# Minibinder designs against the CitA PAS domain

The binder covers a β-sheet face of the cytoplasmic PAS domain of CitA from Geobacillus thermodenitrificans, along with part of a neighbouring helix. This surface has a hydrophobic centre and a polar, charged rim, and the 78-residue minibinder meets it mainly with its own strands. All structures and binding effects here are computed, and only experiments could confirm them.

Target sequence: GSPEEIGLLYQEKQAILEAIREGIVAINQEGTITMVNQTALKLLGYDNERNVLGTPILQLIPHSRLPEVIRTGQAEYDDEMVLGGETVIADRIPIKNKQGRVIGAVSTFRNK

Starting binder, the first working design: MKKEKTELVKLDKFISVGGKKYDGYAYAKTRSKSENELLKVLLILIDDNDKIEFIFLIMTKEELEELIKKGFKFDEEQ

The two are predicted to dock like this:
Amino acid sequence: GSPEEIGLLYQEKQAILEAIREGIVAINQEGTITMVNQTALKLLGYDNERNVLGTPILQLIPHSRLPEVIRTGQAEYDDEMVLGGETVIADRIPIKNKQGRVIGAVSTFRNK
Amino acid sequence: MKKEKTELVKLDKFISVGGKKYDGYAYAKTRSKSENELLKVLLILIDDNDKIEFIFLIMTKEELEELIKKGFKFDEEQ
């Protein structure tokens, strides 16, 4: 395509990426946050992951169901919840090692 | 009756990152049946010590299916 067409396609892809950016939070078996992305930091009201990493998830998100997903090993999808004063839709996925043991869990957060 | 479908798929082959091999899963949401739909994919990677790594990618459904079946090497793409 022409340079103009290529420029328009690039801008469209960037707009799509921004429109579908989801928050992500992960915990280990102890319920301690091991990963958080910038979208989730913003939802939680933090500027830097250093204030979140290593913190028990229930301290920051008292109604988080990630510890339940660790306990049951059962994924949860499309659950409506409030996070940081916003209504979001959450998916929750247990992370299992080769032996089938749940070693962590991850949640995604998206707008309706 | 589904507007958006969650895909959580165990990887058939290892993913290599910096020469280290990982097992894991691909997580994505799909809204259409098009092979050209751009998907936000979260790779959930697990090493032999149960350490978990995450890689976020944007790819087509066709590319995701190839990654699941054939694996991928990130250390060659730097």
């Amino acid at each position: 395509g022409s340079p103009e067409e290529i420029g328009l396609l690039y801008q469209e892809k960037q707009a799509i990426l921004e429109a579908i950016r989801e928050g992500i939070v992960a915990i280990n078996q102890e319920g301690t946050i091991t990963m958080v992305n910038q979208t989730a930091l913003k939802l939680l009201g933090y500027d830097n992951e250093r204030n979140v990493l290593g913190t028990p998830i229930l301290q920051l998100i008292p109604h988080s169901r990630l510890p339940e997903v660790i306990r049951t090993g059962q994924a949860e999808y499309d659950d409506e919840m409030v996070l940081g004063g916003e209504t979001v839709i959450a998916d929750r996925i247990p992370i299992k090692n080769k032996q089938g043991r749940v070693i962590g869990a991850v949640s995604t957060f998206r707008n309706k | 009756m589904k507007k958006e479908k969650t895909e959580l798929v165990k990887l058939d082959k290892f993913i290599s990152v910096g020469g280290k091999k990982y097992d894991g899963y691909a997580y994505a949401k799909t809204r259409s049946k098009s092979e050209n739909e751009l998907l936000k994919v979260l790779l959930i990677l697990i090493d032999d010590n149960d350490k978990i790594e995450f890689i976020f990618l944007i790819m087509t459904k066709e590319e995701l299916e190839e990654l699941i079946k054939k694996g991928f090497k990130f250390d060659e793409e730097q």

Target residues are identified as such, and all others belong to the binder.

## 1. D23T, Q78R

D23T with Q78R is predicted to be deleterious. Asp23 rests against target Lys98, whereas threonine only grazes it and lacks the complementary charge. Position 78 makes no lasting contact in either form. The binder also shifts, and Lys29 trades its salt bridge with target Asp78 for one with target Glu22.

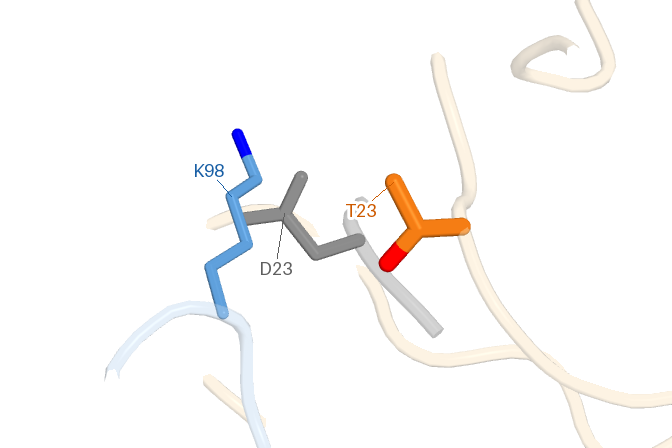
D23T beside target Lys98, with the old side chain gray, the new one orange and target residues blue. These views use one predicted model apiece and draw its polar contacts as dashes; some don't hold up in repeat predictions, and the text doesn't count them.

## 2. T6S, Y27K, E35P, L39V

The design carrying T6S, Y27K, E35P and L39V scores below the start. Tyr27 hydrogen-bonds to target Asp91 and Thr108 while covering target Ile93. Lysine forms a salt bridge with that aspartate but loses the threonine, suggesting that charge cannot replace the ring's fit. Ser6 stays on target Tyr77, and positions 35 and 39 lie outside the interface.

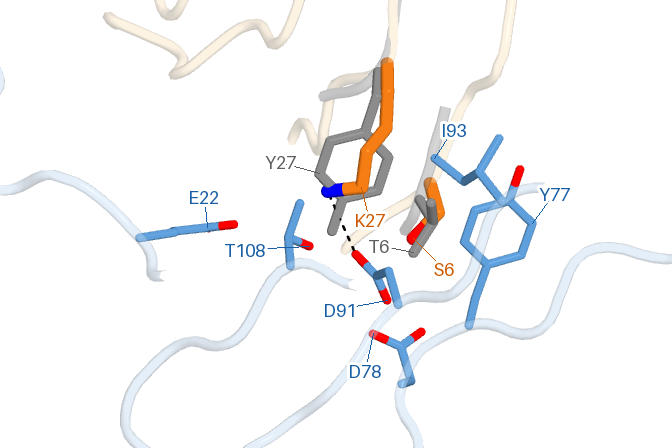
Y27K and T6S near target Tyr77, Asp91, Ile93 and Thr108, with the old binder overlaid on the new pose.

## 3. T6S, F56N

With T6S and F56N, the modelled interface deteriorates. Ser6 leaves target Tyr77 and hydrogen-bonds to target Asp91, while Asn56 gains a contact with target Ile20. The cost may come from the shifted pose, which puts Glu4 near the like-charged target Glu22 and separates Lys29 from target Asp78.

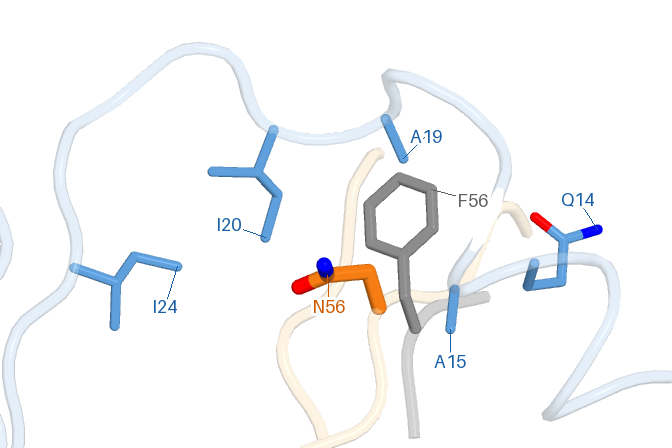
F56N near target Ala19, Ile20 and Ile24, with the old binder overlaid.

## 4. T6S, K29R, L38I, Q78R

Together, T6S, K29R, L38I and Q78R outperform the start in silico, giving a new working design. Ser6 keeps target Tyr77 and adds a hydrogen bond to target Asp91. Arg29 retains the salt bridges to target Asp78 and Asp91, which its broad guanidinium group may span more easily. Positions 38 and 78 make no persistent contact, and Glu4 loses its salt bridge to target Arg110. No single mutation can be credited.

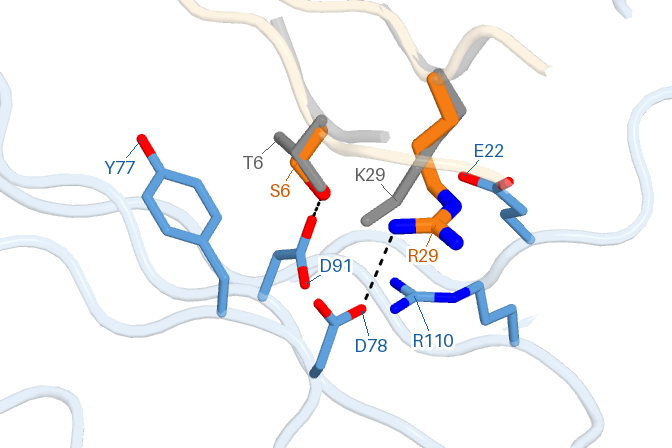
K29R and T6S near target Tyr77, Asp78, Asp91 and Arg110, with the old binder overlaid.

## 5. F54L, L57Y

F54L and L57Y make the design less likely to bind, by the model. Phe54 spans a hydrophobic patch formed by target Ala26, Met35, Ile95 and Val106, and the smaller leucine reaches only the methionine. Position 57 stays off the target, so lost packing is the likelier cause.

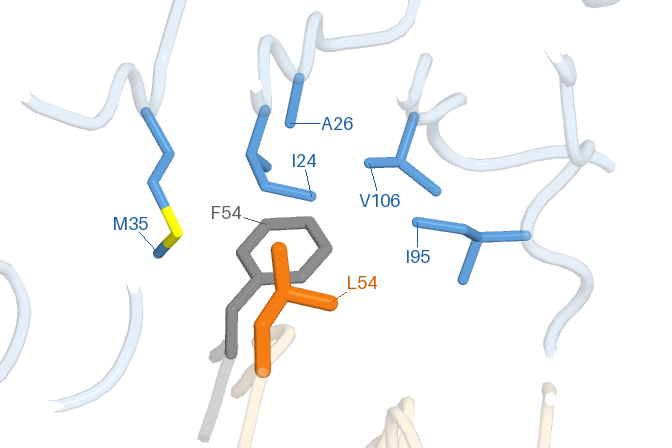
F54L among target Ala26, Met35, Ile95 and Val106.

## 6. D23Y, R29I, L42K, F54L

The combination of D23Y, R29I, L42K and F54L scores far below the working design. Ile29 gives up both of arginine's salt bridges, and Leu54 touches only target Ile24. Tyr23 still meets target Lys98 and Lys42 pairs with target Glu22 and Asp91, but these contacts apparently cannot compensate. Tyr27 also loses its hydrogen bonds.

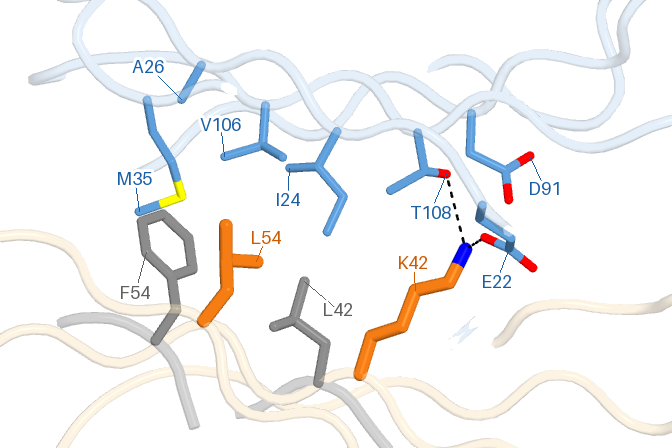
F54L and L42K with target Glu22, Ile24, Met35 and Asp91.

## 7. S6Y, L8F, L45W, I46L

S6Y, L8F, L45W and I46L are predicted to be strongly deleterious as a set. Tyr6, Phe8 and Leu46 each touch more of the target than their predecessors, while Trp45 stays clear. However, the binder moves, breaking the polar links from Tyr27 to target Thr108, Arg29 to target Asp78 and Asp50 to target Asn97. The added bulk may push the sheets out of alignment.

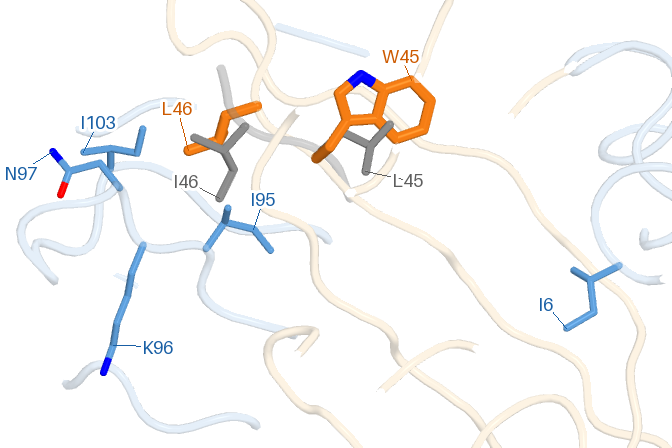
I46L and L45W with target Ile95, Asn97 and Ile103.

## 8. D23T, F72K

The D23T, F72K design underperforms in silico. Thr23 loses target Lys98, and Lys72 gives up phenylalanine's contact with target Ile6, only brushing target Tyr10. As in design 1, removing the acid beside a lysine is a plausible cost, though the mutation is not tested alone.

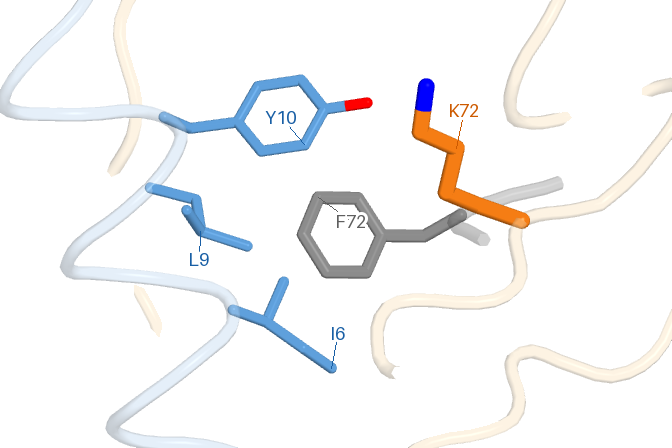
F72K near target Ile6, Leu9 and Tyr10.

## 9. F14Q, F54H

After F14Q and F54H, the modelled interface deteriorates sharply. Position 14 has no stable partner before or after. His54 keeps target Met35 but loses target Ala26, Ile95 and Val106, suggesting that a smaller, polar ring suits this nonpolar patch poorly.

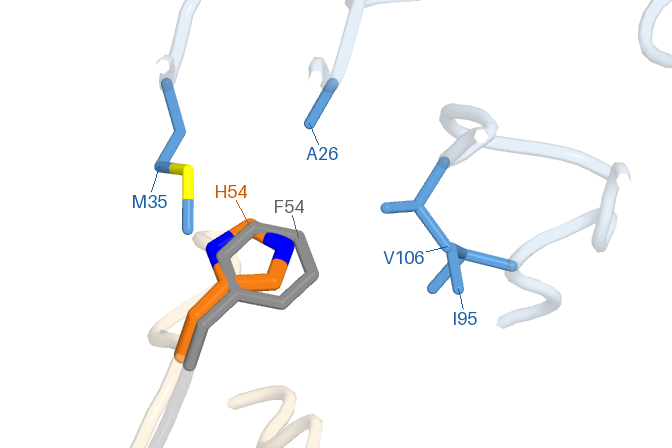
F54H among target Ala26, Met35, Ile95 and Val106.

## 10. L8I, L42A, I46V, F72Y

With L8I, L42A, I46V and F72Y, the binder scores below the working design. Ile8 keeps target Ile93, but Ala42 and Tyr72 fall out of contact. Both the shorter Val46 and the unchanged Phe54 lose target Ile95, so thinner hydrophobic packing probably contributes.

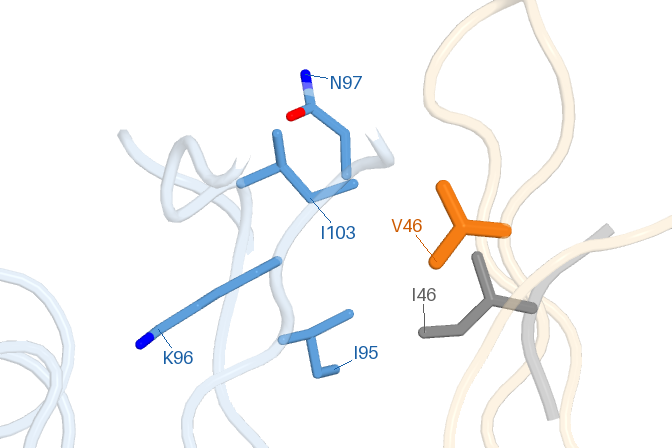
I46V near target Ile95, Asn97 and Ile103.

## 11. F14P, F72K

F14P with F72K is predicted to be beneficial, and both enter the working design. Neither new residue holds a target contact, and the one between Phe72 and target Ile6 disappears, so the gain seems indirect. In the adjusted pose, Asp23 forms a salt bridge with target Lys98 and Lys40 settles against target Glu18 and Ala19, although Tyr27 loses its hydrogen bond to target Thr108.

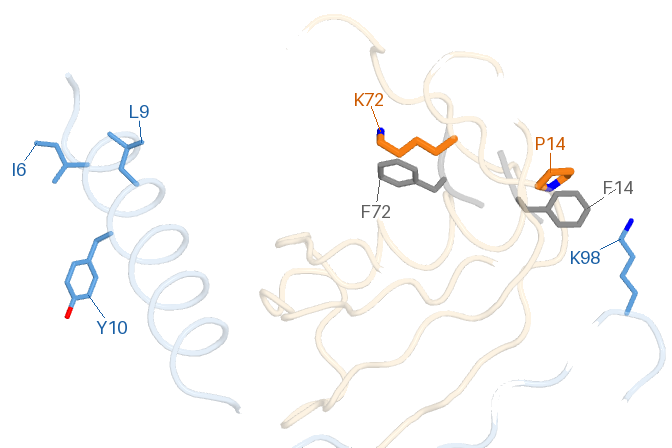
F72K and F14P with target Ile6, Tyr10 and Lys98.

## 12. I15V, F56N

I15V and F56N are predicted to be neutral together and are not kept. Phe56 now lies on target Ile24 and Met35, and asparagine gives up most of that packing. A restored hydrogen bond from Tyr27 to target Thr108 may offset the loss. Position 15 is outside the interface.

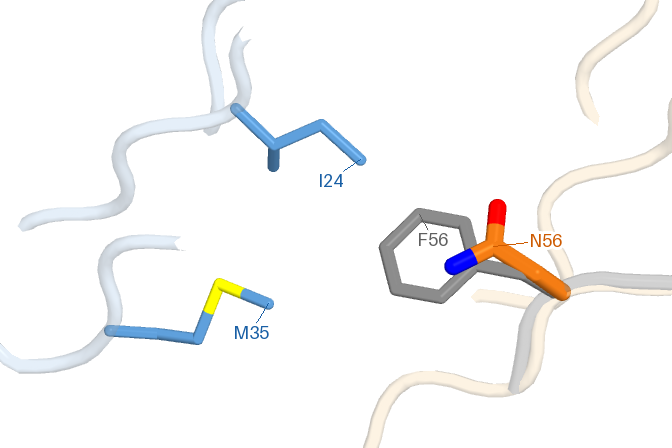
F56N beside target Ile24 and Met35.

## 13. D12N, K33N, K51E, F56L

The set D12N, K33N, K51E and F56L scores about level with the working design, which stays. The first three positions do not engage the target. Leu56 merely skims target Ala19, again suggesting that the packing of Phe56 is dispensable.

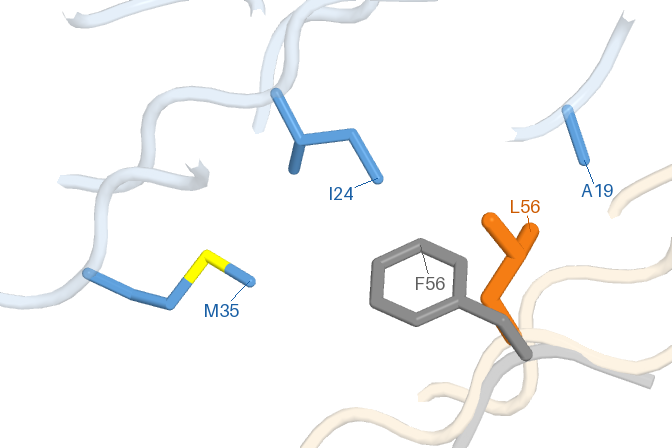
F56L near target Ala19, Ile24 and Met35.

## 14. D50S, F54M, F56V, I58T

D50S, F54M, F56V and I58T leave the design much less likely to bind, by the model. Ser50 loses the hydrogen bond to target Asn97, and Met54 misses target Ala26 and Ile95. Val56 moves onto the target helix as Thr58 leaves it. Since position 56 tolerates other changes in this working design, the remaining losses probably matter more.

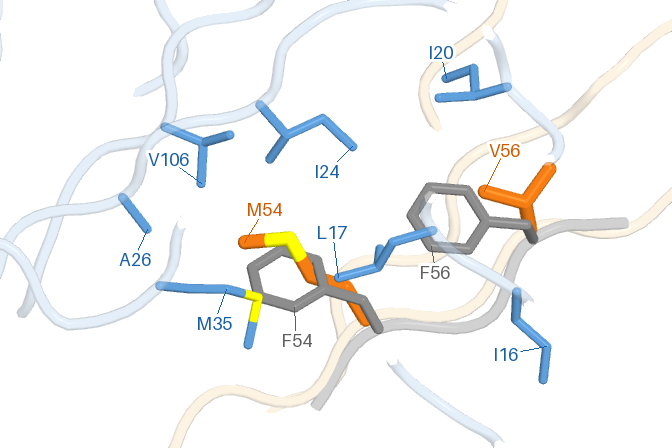
F54M and F56V near target Ile16, Ile20, Met35 and Val106, with the old binder overlaid.

## 15. A28V, R29K, I38L, K40R

The design with A28V, R29K, I38L and K40R underperforms in silico. Lys29 pairs with target Glu22 in place of target Asp78 and Asp91, the most evident loss. Arg40 preserves lysine's contacts, Leu38 packs against target Gln11 and Glu12, and Val28 has no partner. This fits a preference for arginine at position 29 without proving it.

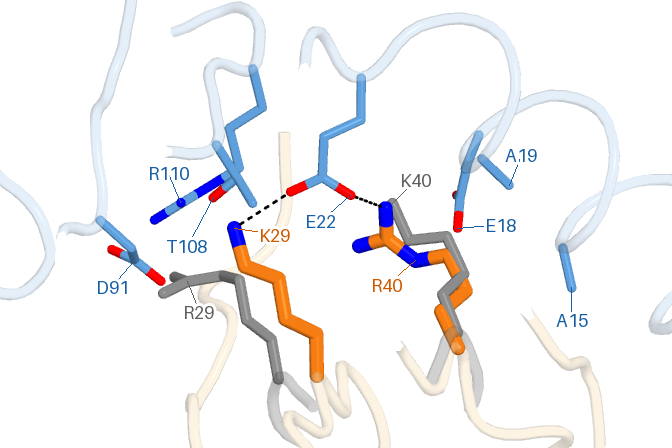
K40R and R29K with target Glu18, Glu22, Asp91 and Arg110.

## 16. S6I, I58F

S6I plus I58F is predicted to be deleterious. Ile6 keeps target Tyr77 but has no hydroxyl to offer target Asp91. The larger Phe58 moves along the helix from target Ala15 and Ile16 to target Ala19 and Ile20, while Lys40 slips off target Glu18 and Ala19. Either mutation could be responsible.

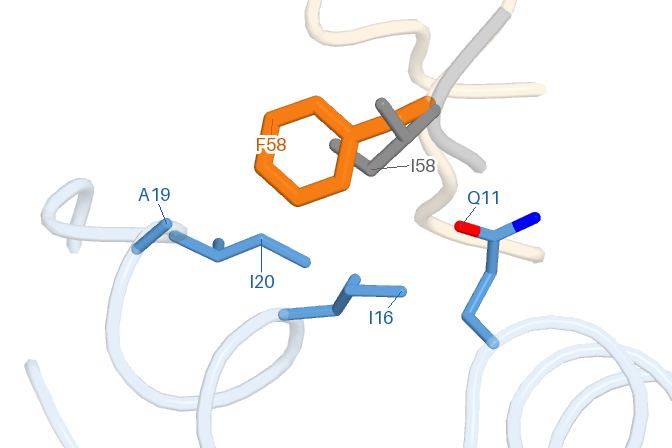
I58F near target Ile16, Ala19 and Ile20, with the old binder overlaid.

## 17. I58V, K70N

With I58V and K70N, the design is about as likely to bind, by the model, and neither is retained. Val58 loses target Ala15 but holds target Ile16, so a smaller aliphatic group seems adequate. Position 70 stays off the target, and Asp50 gains a salt bridge with target Arg101.

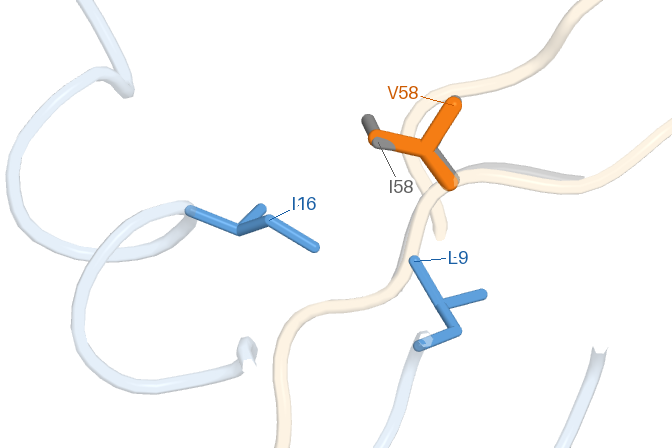
I58V with target Leu9 and Ile16, with the old binder overlaid.

## 18. Y27E, I38P, K40R, I46Y

Under Y27E, I38P, K40R and I46Y, the modelled interface deteriorates greatly. The binder adopts a different pose. Glu27 loses target Asp91, Ile93 and Thr108, perhaps repelled by the aspartate, and Tyr46 loses target Ile95. Arg40 still pairs with target Glu22, while Pro38 makes no lasting contact and may distort its strand.

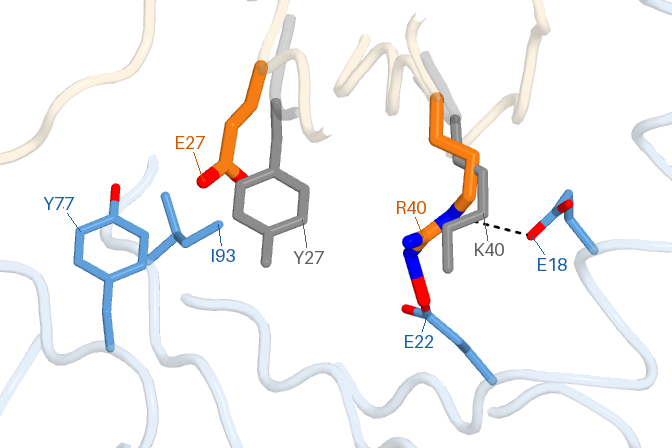
K40R and Y27E with target Glu18, Glu22, Tyr77 and Ile93, with the old binder overlaid.

## Final design

Design 11 is the best overall in the predictions. It carries T6S, F14P, K29R, L38I, F72K and Q78R, scores above the start and has a confidently modelled interface.

Final sequence: MKKEKSELVKLDKPISVGGKKYDGYAYARTRSKSENEILKVLLILIDDNDKIEFIFLIMTKEELEELIKKGKKFDEER

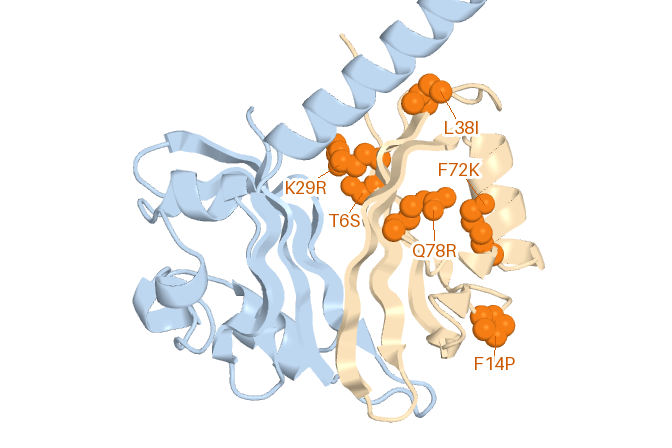
The final complex, with the target pale blue, the binder pale orange and side chains that differ from the start as orange spheres.

## What this target wants

The predictions favor a well-covered hydrophobic centre, with Phe54 over target Ala26, Met35, Ile95 and Val106. Ile44, Ile46 and Ile52 gather around target Ile95, and Leu8 and Tyr27 cover target Ile93. Every design replacing Phe54, Ile46 or Tyr27 scores lower, although each also carries other mutations.

At the rim, they favor complementary polar groups: the hydroxyls of Ser6 and Tyr27 for target Asp91, Arg29 for target Asp78 and Asp91, a basic residue at position 40 for target Glu22, Asp23 for target Lys98 and Asp50 for target Asn97. Position 56 appears tolerant in the final design, and position 58 accepts isoleucine or valine.

The predictions argue against smaller or more polar residues at position 54, charge at 27, threonine at 23 and added bulk at 6. New contacts seem to help little when they come at the expense of the central packing or the polar links around it.